# Fitting a helical minibinder to the sheet of NapD

A glycine, the one amino acid with no side chain, lies among the valines and leucine of a beta sheet in the chaperone NapD from Hyphomicrobiales. That sheet, bordered by mostly acidic residues, is the target of an 86-residue minibinder that lays its third helix across it. Every structure here is computed, and the effect of each swap is judged from a model's assessment of the interface rather than measured.

The target sequence: MMNVCGVLVHARPDRVNSVEAMLAEIPGVETHGQSDNARLVVTIEDTETMSAMDAMSAVNRTDGVVATALVYHEMEPDLDAQTSATEEKPC

The starting binder: QNEEERLYRKKFEELKDLLEKLAERIRKKYPDDEEVQRKVKAFRKILKGAEEEMKTLTSVREMRKEIVIVMARAYLFLEEIAEANQ

Predicted starting complex, target first:
């Protein structure tokens, strides 16, 4: 089962477009728009070449990224499948 | 499969209903704040778009991703409202 994480990325206001372009090149990372206050809506998924955890680390290290917040996670780990199909936890 | 699809469509509908109620409460709480009113209107358009997107999706993976996107956008909306009041 593949994990998908919703991440809010706070970029430097003068760098938001370049941050968006750089994030889009990271395997498993997609951008879904910018806000007026230099936030990017981002999803991160596992890929064959890079785990979501490694992709998250790459996002954090991207030049112009001030902060990231993992705001939502859709995951069906084996333990969750045994206890609850609706339970969700951040990465 | 069809049962998993129903689960995520139901999950999305419940989420949308909660977020619409939240947006309405915020709209009423700041009736004279033009920036808040603009952001509420934009957020409601996002919710309508997500509802339409959910109708077209045929895979559980894409449904899960759409829910994640909506949640992230809801968090952004709330952050923007909080900053407008600082």
């Amino acid at each position: 089962m593949m994990n998908v994480c919703g991440v809010l990325v706070h970029a430097r206001p003068d760098r938001v477009n370049s941050v968006e372009a750089m994030l889009a090149e990271i395997p498993g990372v997609e951008t879904h728009g910018q806000s007026d206050n230099a936030r990017l809506v981002v999803t991160i998924e596992d890929t064959e070449t890079m785990s979501a955890m490694d992709a998250m680390s790459a996002v954090n290290r991207t030049d112009g990224v001030v902060a990231t917040a993992l705001v939502y996670h859709e995951m069906e780990p084996d333990l969750d499948a045994q206890t609850s199909a609706t339970e969700e936890k951040p990465c | 499969q069809n049962e998993e699809e129903r689960l995520y469509r139901k999950k999305f509908e419940e989420l949308k209903d909660l977020l619409e109620k939240l947006a309405e409460r915020i709209r009423k709480k700041y009736p004279d704040d033009e920036e808040v009113q603009r952001k509420v209107k934009a957020f409601r358009k996002i919710l309508k778009g997500a509802e339409e997107e959910m109708k077209t999706l045929t895979s559980v993976r894409e449904m899960r991703k759409e829910i994640v996107i909506v949640m992230a956008r809801a968090y952004l909306f709330l952050e923007e409202i909080a900053e407008a009041n600082q």

Each design is made from the parent, meaning the best binder so far. Residues belong to the binder unless marked as NapD's or the target's.

## R38→M and L76→I

What happens when a charge goes and a leucine changes shape? R38, in helix 2, forms a salt bridge with NapD's D36, while L76, in helix 3, rests against target L8, S35 and R39. The design scores far below the parent, and the model cannot place it reliably. With no contacts to read, neither swap can be singled out.

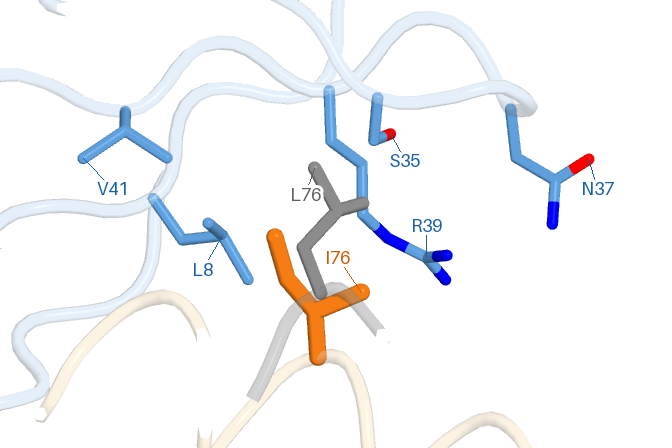
L76→I beside NapD's L8, S35 and R39, with the old side chain in gray, the new one in orange and target residues in blue. Dashes in these pictures mark polar contacts in a single prediction; a bond that most other predictions lack is treated as absent in the text.

## R61→H and E79→L

Can helix 3 trade away its salt bridges from R61 to target E45 and from E79 to target R39? The pair is predicted to boost binding and is carried forward. H61 hydrogen-bonds to target E45 and touches target M2, while L79 leans on target R39. Both partners stay engaged, so packing may be making up for the lost charges.

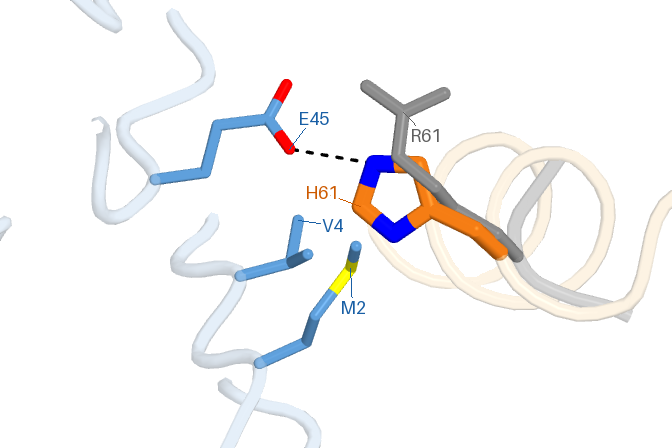
R61→H near NapD's M2, V4 and E45.

## A72→L and L76→F

Is there room for more bulk mid-helix? A72 only grazes NapD's V41 and V71, and L76 covers target L8, S35 and R39. Enlarging both is computed to be strongly unfavorable, and no trustworthy complex emerges. Crowding is plausible, though it could arise at either position.

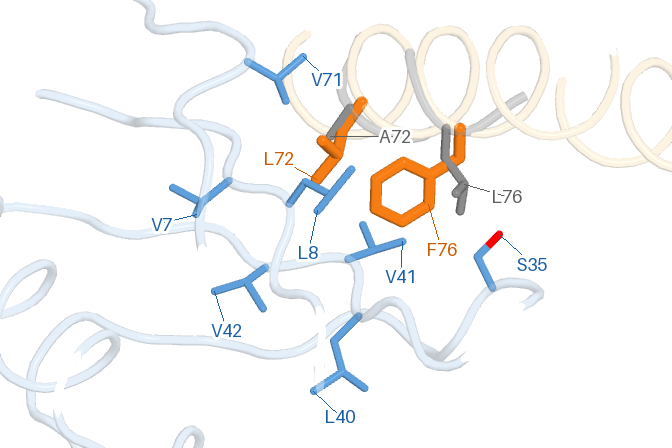
A72→L and L76→F among NapD's L8, S35, V41 and V71.

## R64→M and R73→Y

Do these arginines need their charge? R64 lies against NapD's E74 and pairs with its E76, while R73 hydrogen-bonds to the backbone of target H32 and touches target H32 and V41. The design ranks higher and becomes the parent. M64 reaches target V4 as well as both glutamates, and Y73 reproduces the arginine's contacts. The added nonpolar contact may help, but the two swaps share the credit.

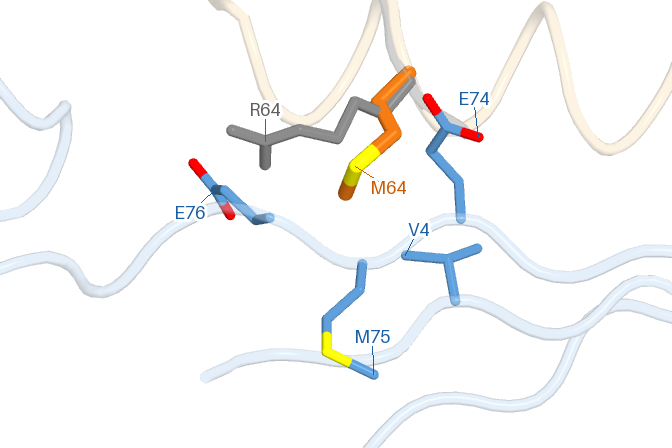
R64→M near NapD's V4, E74 and E76, with the old binder superimposed on the new complex.

## T58→V and V60→Q

Does the fringe of the interface matter? T58, in a loop, has no lasting contact with NapD, and V60 just brushes target E76. The design scores about level with the parent, which stays. Neither new side chain settles against the target, which probably explains the indifference.

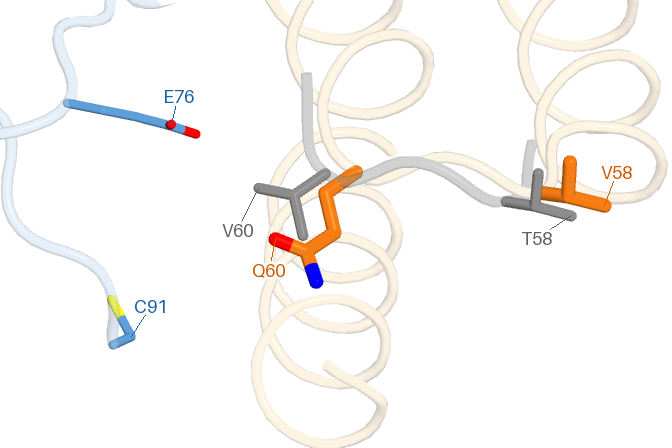
T58→V and V60→Q, with NapD's E76 and C91.

## A42→E

What does an acid do in place of A42, a helix 2 residue that stands clear of NapD? Predicted binding is essentially unchanged, and the swap is left behind. E42 finds no partner either, so its charge is presumably too distant to count.

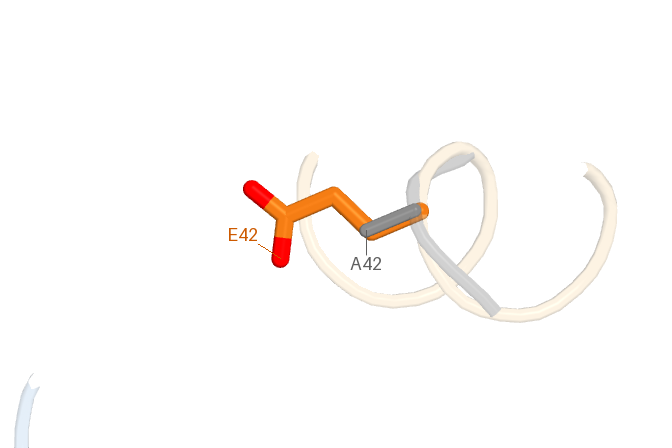
A42→E, with no target residue near enough to draw.

## Y73→E

Can glutamate stand in for Y73, which bonds to the backbone of NapD's H32 and lies against target H32 and V41? The swap is predicted to diminish binding, so tyrosine stays. E73 still touches target V41 but loses target H32, and M64 shifts from target V4 to M75. Tyrosine and arginine can donate a side-chain hydrogen bond, whereas a charged glutamate cannot, a likely reason for the drop.

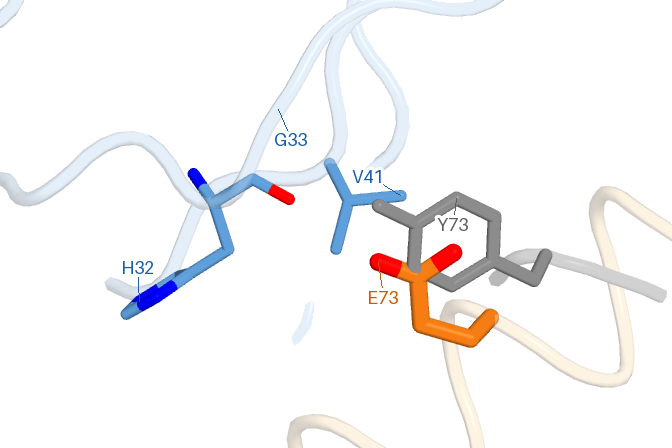
Y73→E beside NapD's H32, G33 and V41.

## E4→K and V68→T

What comes of a charge reversal in helix 1 and a hydroxyl in helix 3? E4 hardly reaches NapD's P77, and V68 sits on target V4, C5 and Y72. This design scores above the parent and replaces it.

K4 forms a salt bridge with target E76 and touches target L79, while Y8 gains a hydrogen bond to the backbone of target M75. T68, shaped much like valine, keeps target V4 and Y72. A positive charge facing this acidic stretch is an appealing explanation, though neither swap is tested alone.

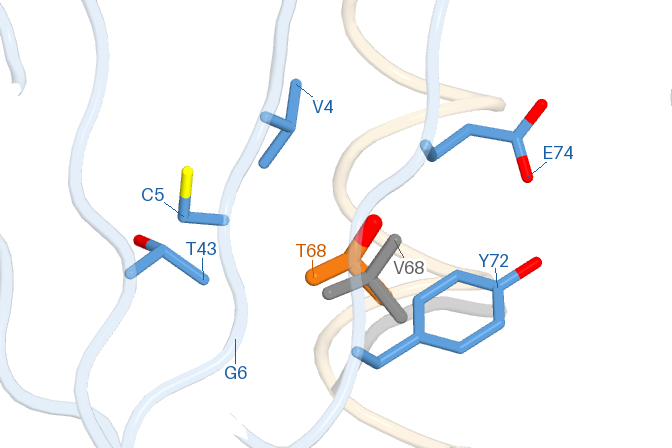
V68→T near NapD's V4, C5, G6 and Y72.

## M64→Y and L76→Y

How do tyrosines fare at two packing positions? M64 now spans NapD's M2, V4, E74, M75 and E76, and L76 still meets target L8, S35 and R39. The design ranks far lower, with no dependable placement on the target. Rigid rings may not fit where the more adaptable aliphatic chains do, but the fault could lie with either.

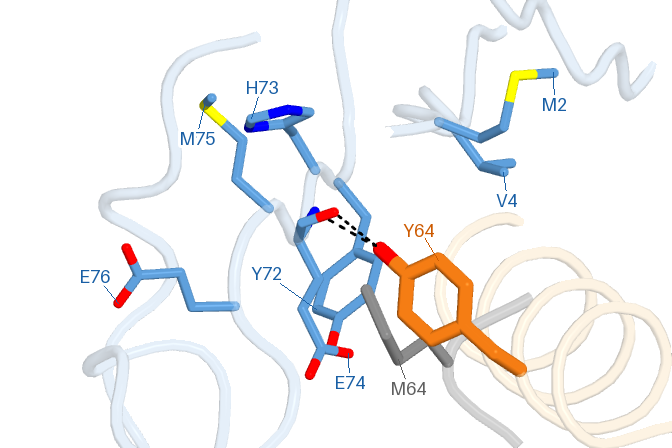
M64→Y among NapD's M2, V4, E74, M75 and E76.

## A72→V

What about valine for A72, which makes only glancing contact with NapD's L8, V41 and V71? The swap is computed to be favorable and joins the parent. V72 nestles against those residues and against target G6, the sheet's glycine. The glycine probably leaves a shallow hollow that valine's two extra methyl groups fill. The gain comes even though Y8 loses its backbone hydrogen bond and Y73 its packing against target H32.

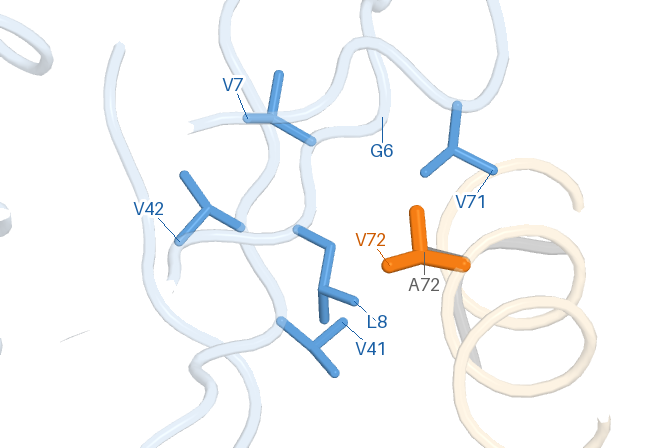
A72→V with NapD's G6, L8, V41 and V71.

## M71→G and Y73→R

What if one side chain is removed and an arginine returns? M71 rests on NapD's Y72, while Y73 touches target V41 and bonds to the backbone of target H32. The result scores below the parent. R73 preserves the tyrosine's contacts, but G71 gives up target Y72, and K11 loses its hydrogen bond to that residue too. Suspicion falls on the glycine, which also tends to loosen helices, although the arginine may contribute.

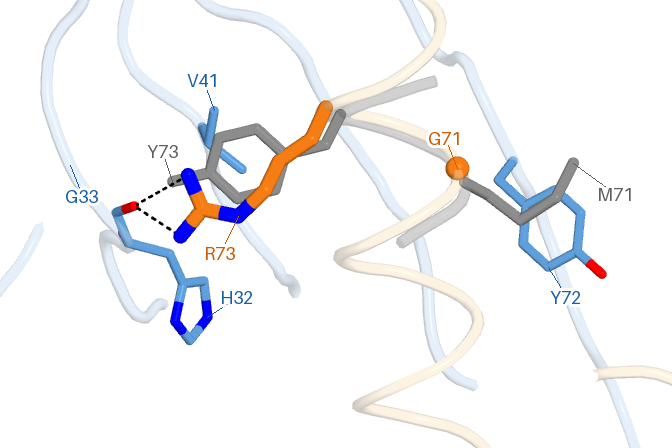
M71→G and Y73→R near NapD's H32, V41 and Y72.

## V72→L and Y73→I

Will other hydrophobic shapes serve here? V72 sits over NapD's G6, L8, V41 and V71, and Y73 engages target V41 and the backbone of target H32. The pair is predicted to diminish binding sharply. L72 picks up target V7, but both it and L76 lose target L8, and I73 has no stable contact. An oversized leucine and the missing hydrogen bond could each play a part.

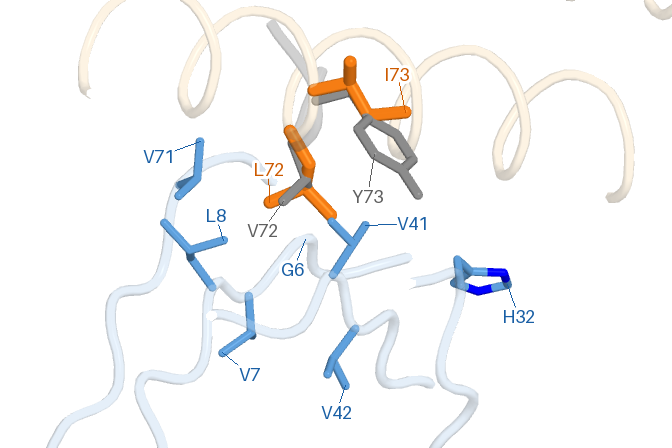
V72→L and Y73→I with NapD's G6, V7, L8, H32 and V41.

## I69→S and L76→I

How much does exact shape matter for I69, against NapD's H32, and L76, against target L8, S35 and R39? The design ranks far below the parent. Both new residues keep the same partners, so those contacts do not explain the fall. Serine offers less nonpolar surface and isoleucine branches closer to the backbone, which might make for a poorer fit.

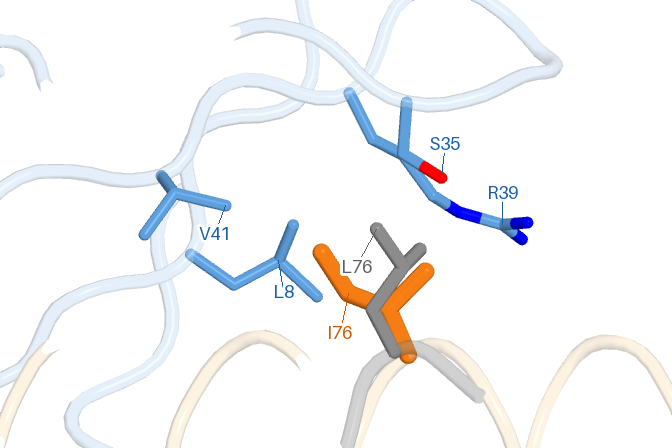
L76→I beside NapD's L8, S35, R39 and V41.

## L7→Y and T68→W

Can aromatic rings extend the interface? L7 skims NapD's P77, and T68 lies on target V4 and Y72. Together the swaps are computed to be highly unfavorable. Y7 finds no steady partner, while W68 adds target E74 just as Y8 loses its hold on that residue. The tryptophan may be displacing helix 1, since K4 also loses target L79.

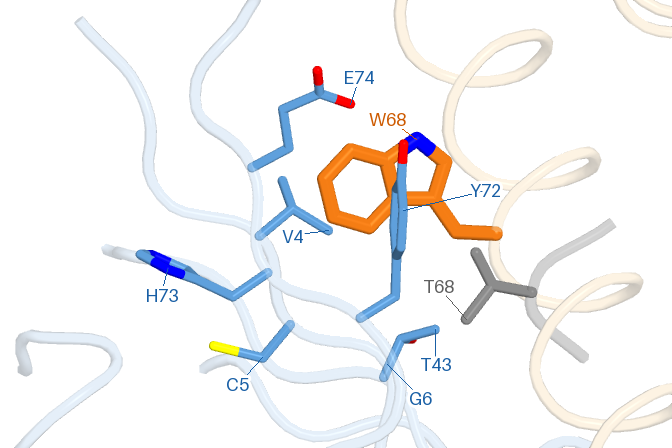
T68→W near NapD's V4, Y72 and E74.

## T68→N and L79→A

What follows when an amide replaces T68, on NapD's V4 and Y72, and alanine replaces L79, on target R39? The design scores far below the parent. N68 keeps its neighbors and even hydrogen-bonds to the backbone of target G6, but A79 no longer reaches NapD. The new bond may be too little to repay the lost packing or the cost of taking an amide out of water.

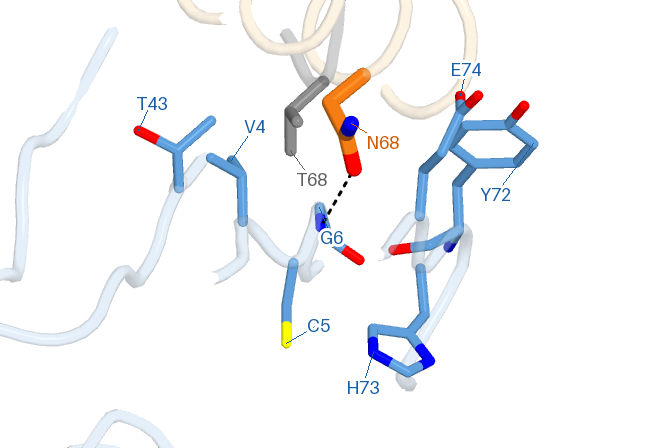
T68→N near NapD's V4, G6 and Y72.

## L7→K

Does a charge suit position 7, where leucine has only a faint contact with NapD's P77? Lysine is predicted to boost binding and is kept. K7 makes a salt bridge with target E76, and Y8 now lies against that glutamate and hydrogen-bonds to it. As a lone swap, this supports the idea that NapD's acidic edge favors positive charge on helix 1.

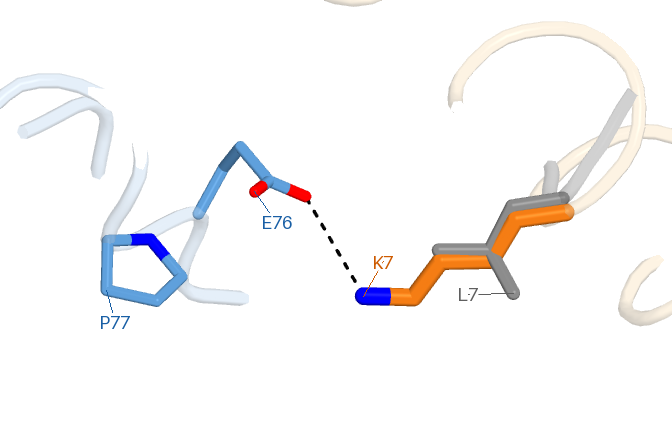
L7→K beside NapD's E76 and P77.

## Y8→Q and E80→R

What is the net effect of dropping a ring and reversing a charge? Y8 contacts NapD's E74 and E76, and E80 sits close to the similarly charged target D36. The design ranks lower, and the parent stands.

R80 pairs with target D36 and touches target N37, but K39 loses its own bridge to that aspartate. Q8 hydrogen-bonds to target E74, while the ring's packing and K7's bridge to target E76 disappear. The new salt bridge seems merely to replace an old one, leaving the losses on helix 1 unpaid.

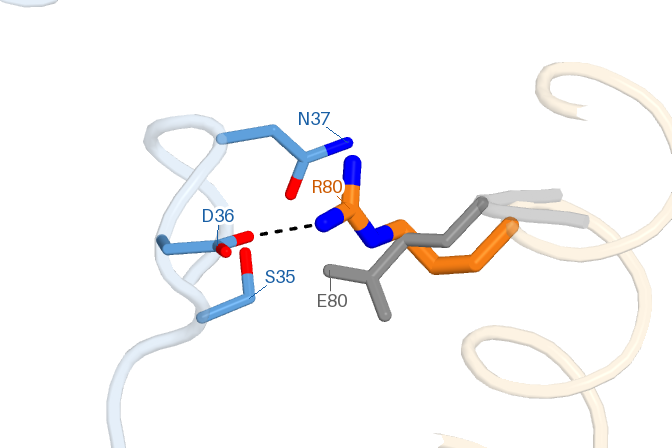
E80→R near NapD's S35, D36 and N37.

## V72→K and E80→K

Can lysines replace V72, over NapD's G6, L8, V41 and V71, and E80, near target D36? Predicted binding diminishes steeply, and the model finds no convincing arrangement for the complex. Burying a charge at position 72 is the likelier cause, though this pair cannot establish it.

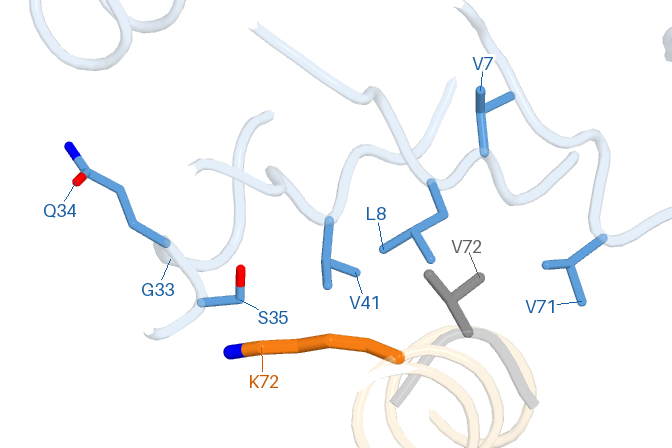
V72→K among NapD's V7, L8, V41 and V71.

## V72→R

What does arginine alone do in V72's place against NapD's G6, L8, V41 and V71? It is computed to be very unfavorable, again leaving the binder's placement uncertain. This time one swap is responsible, probably because a long, charged chain suits neither the size nor the chemistry of this nonpolar spot.

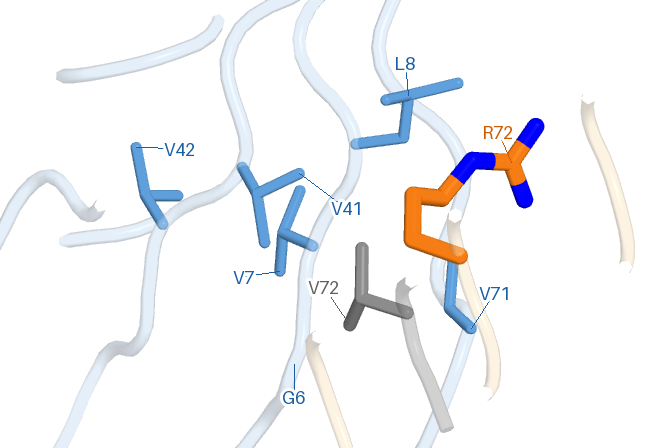
V72→R among NapD's G6, L8, V41 and V71.

## The resulting binder

The best design is the one made by L7→K, and it also carries E4→K, R61→H, R64→M, V68→T, A72→V, R73→Y and E79→L. It ranks far higher than the start, and its interface is predicted with confidence.

Its sequence: QNEKERKYRKKFEELKDLLEKLAERIRKKYPDDEEVQRKVKAFRKILKGAEEEMKTLTSVHEMMKEITIVMVYAYLFLLEIAEANQ

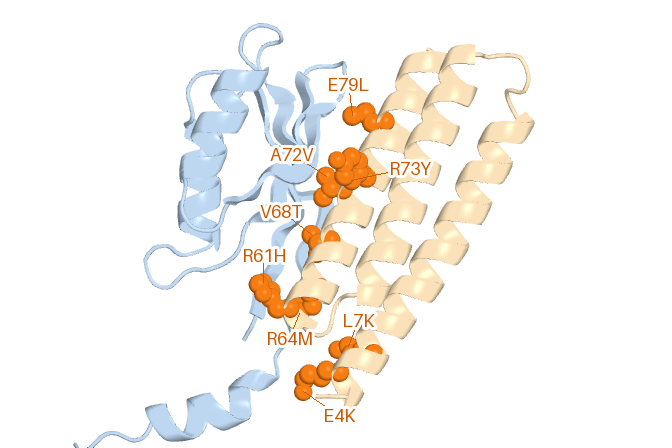
The whole final complex, with NapD in pale blue, the binder in pale orange and side chains that differ from the start as orange spheres.

## What NapD wants from a binder

The predictions favor a helix 3 with compact side chains at its center. The clearest preference is valine at 72, over NapD's G6, L8, V41 and V71. Around it, the higher-ranking designs have threonine or valine at 68, leucine at 76, and nonpolar packing from M64, I69, M71, Y75 and L79, though none of these is tested alone. Position 73 appears to need a hydrogen-bond donor, such as tyrosine, for the backbone of target H32.

At the rim, the predictions favor complementary polar groups. Lysines at 4, 7 and 11 join Y8 in facing NapD's E74 and E76, while H61 meets target E45. K39, K65 and E83 pair with target D36, E30 and R39, respectively.

The firmest things to avoid are arginine at 72 and glutamate at 73. Paired swaps also argue against leucine or lysine at 72, tryptophan or asparagine at 68, rings or isoleucine at 76, and trimming the side chains at 69, 71 or 79. On this sheet, the predictions favor a snug nonpolar center with matching charges around it.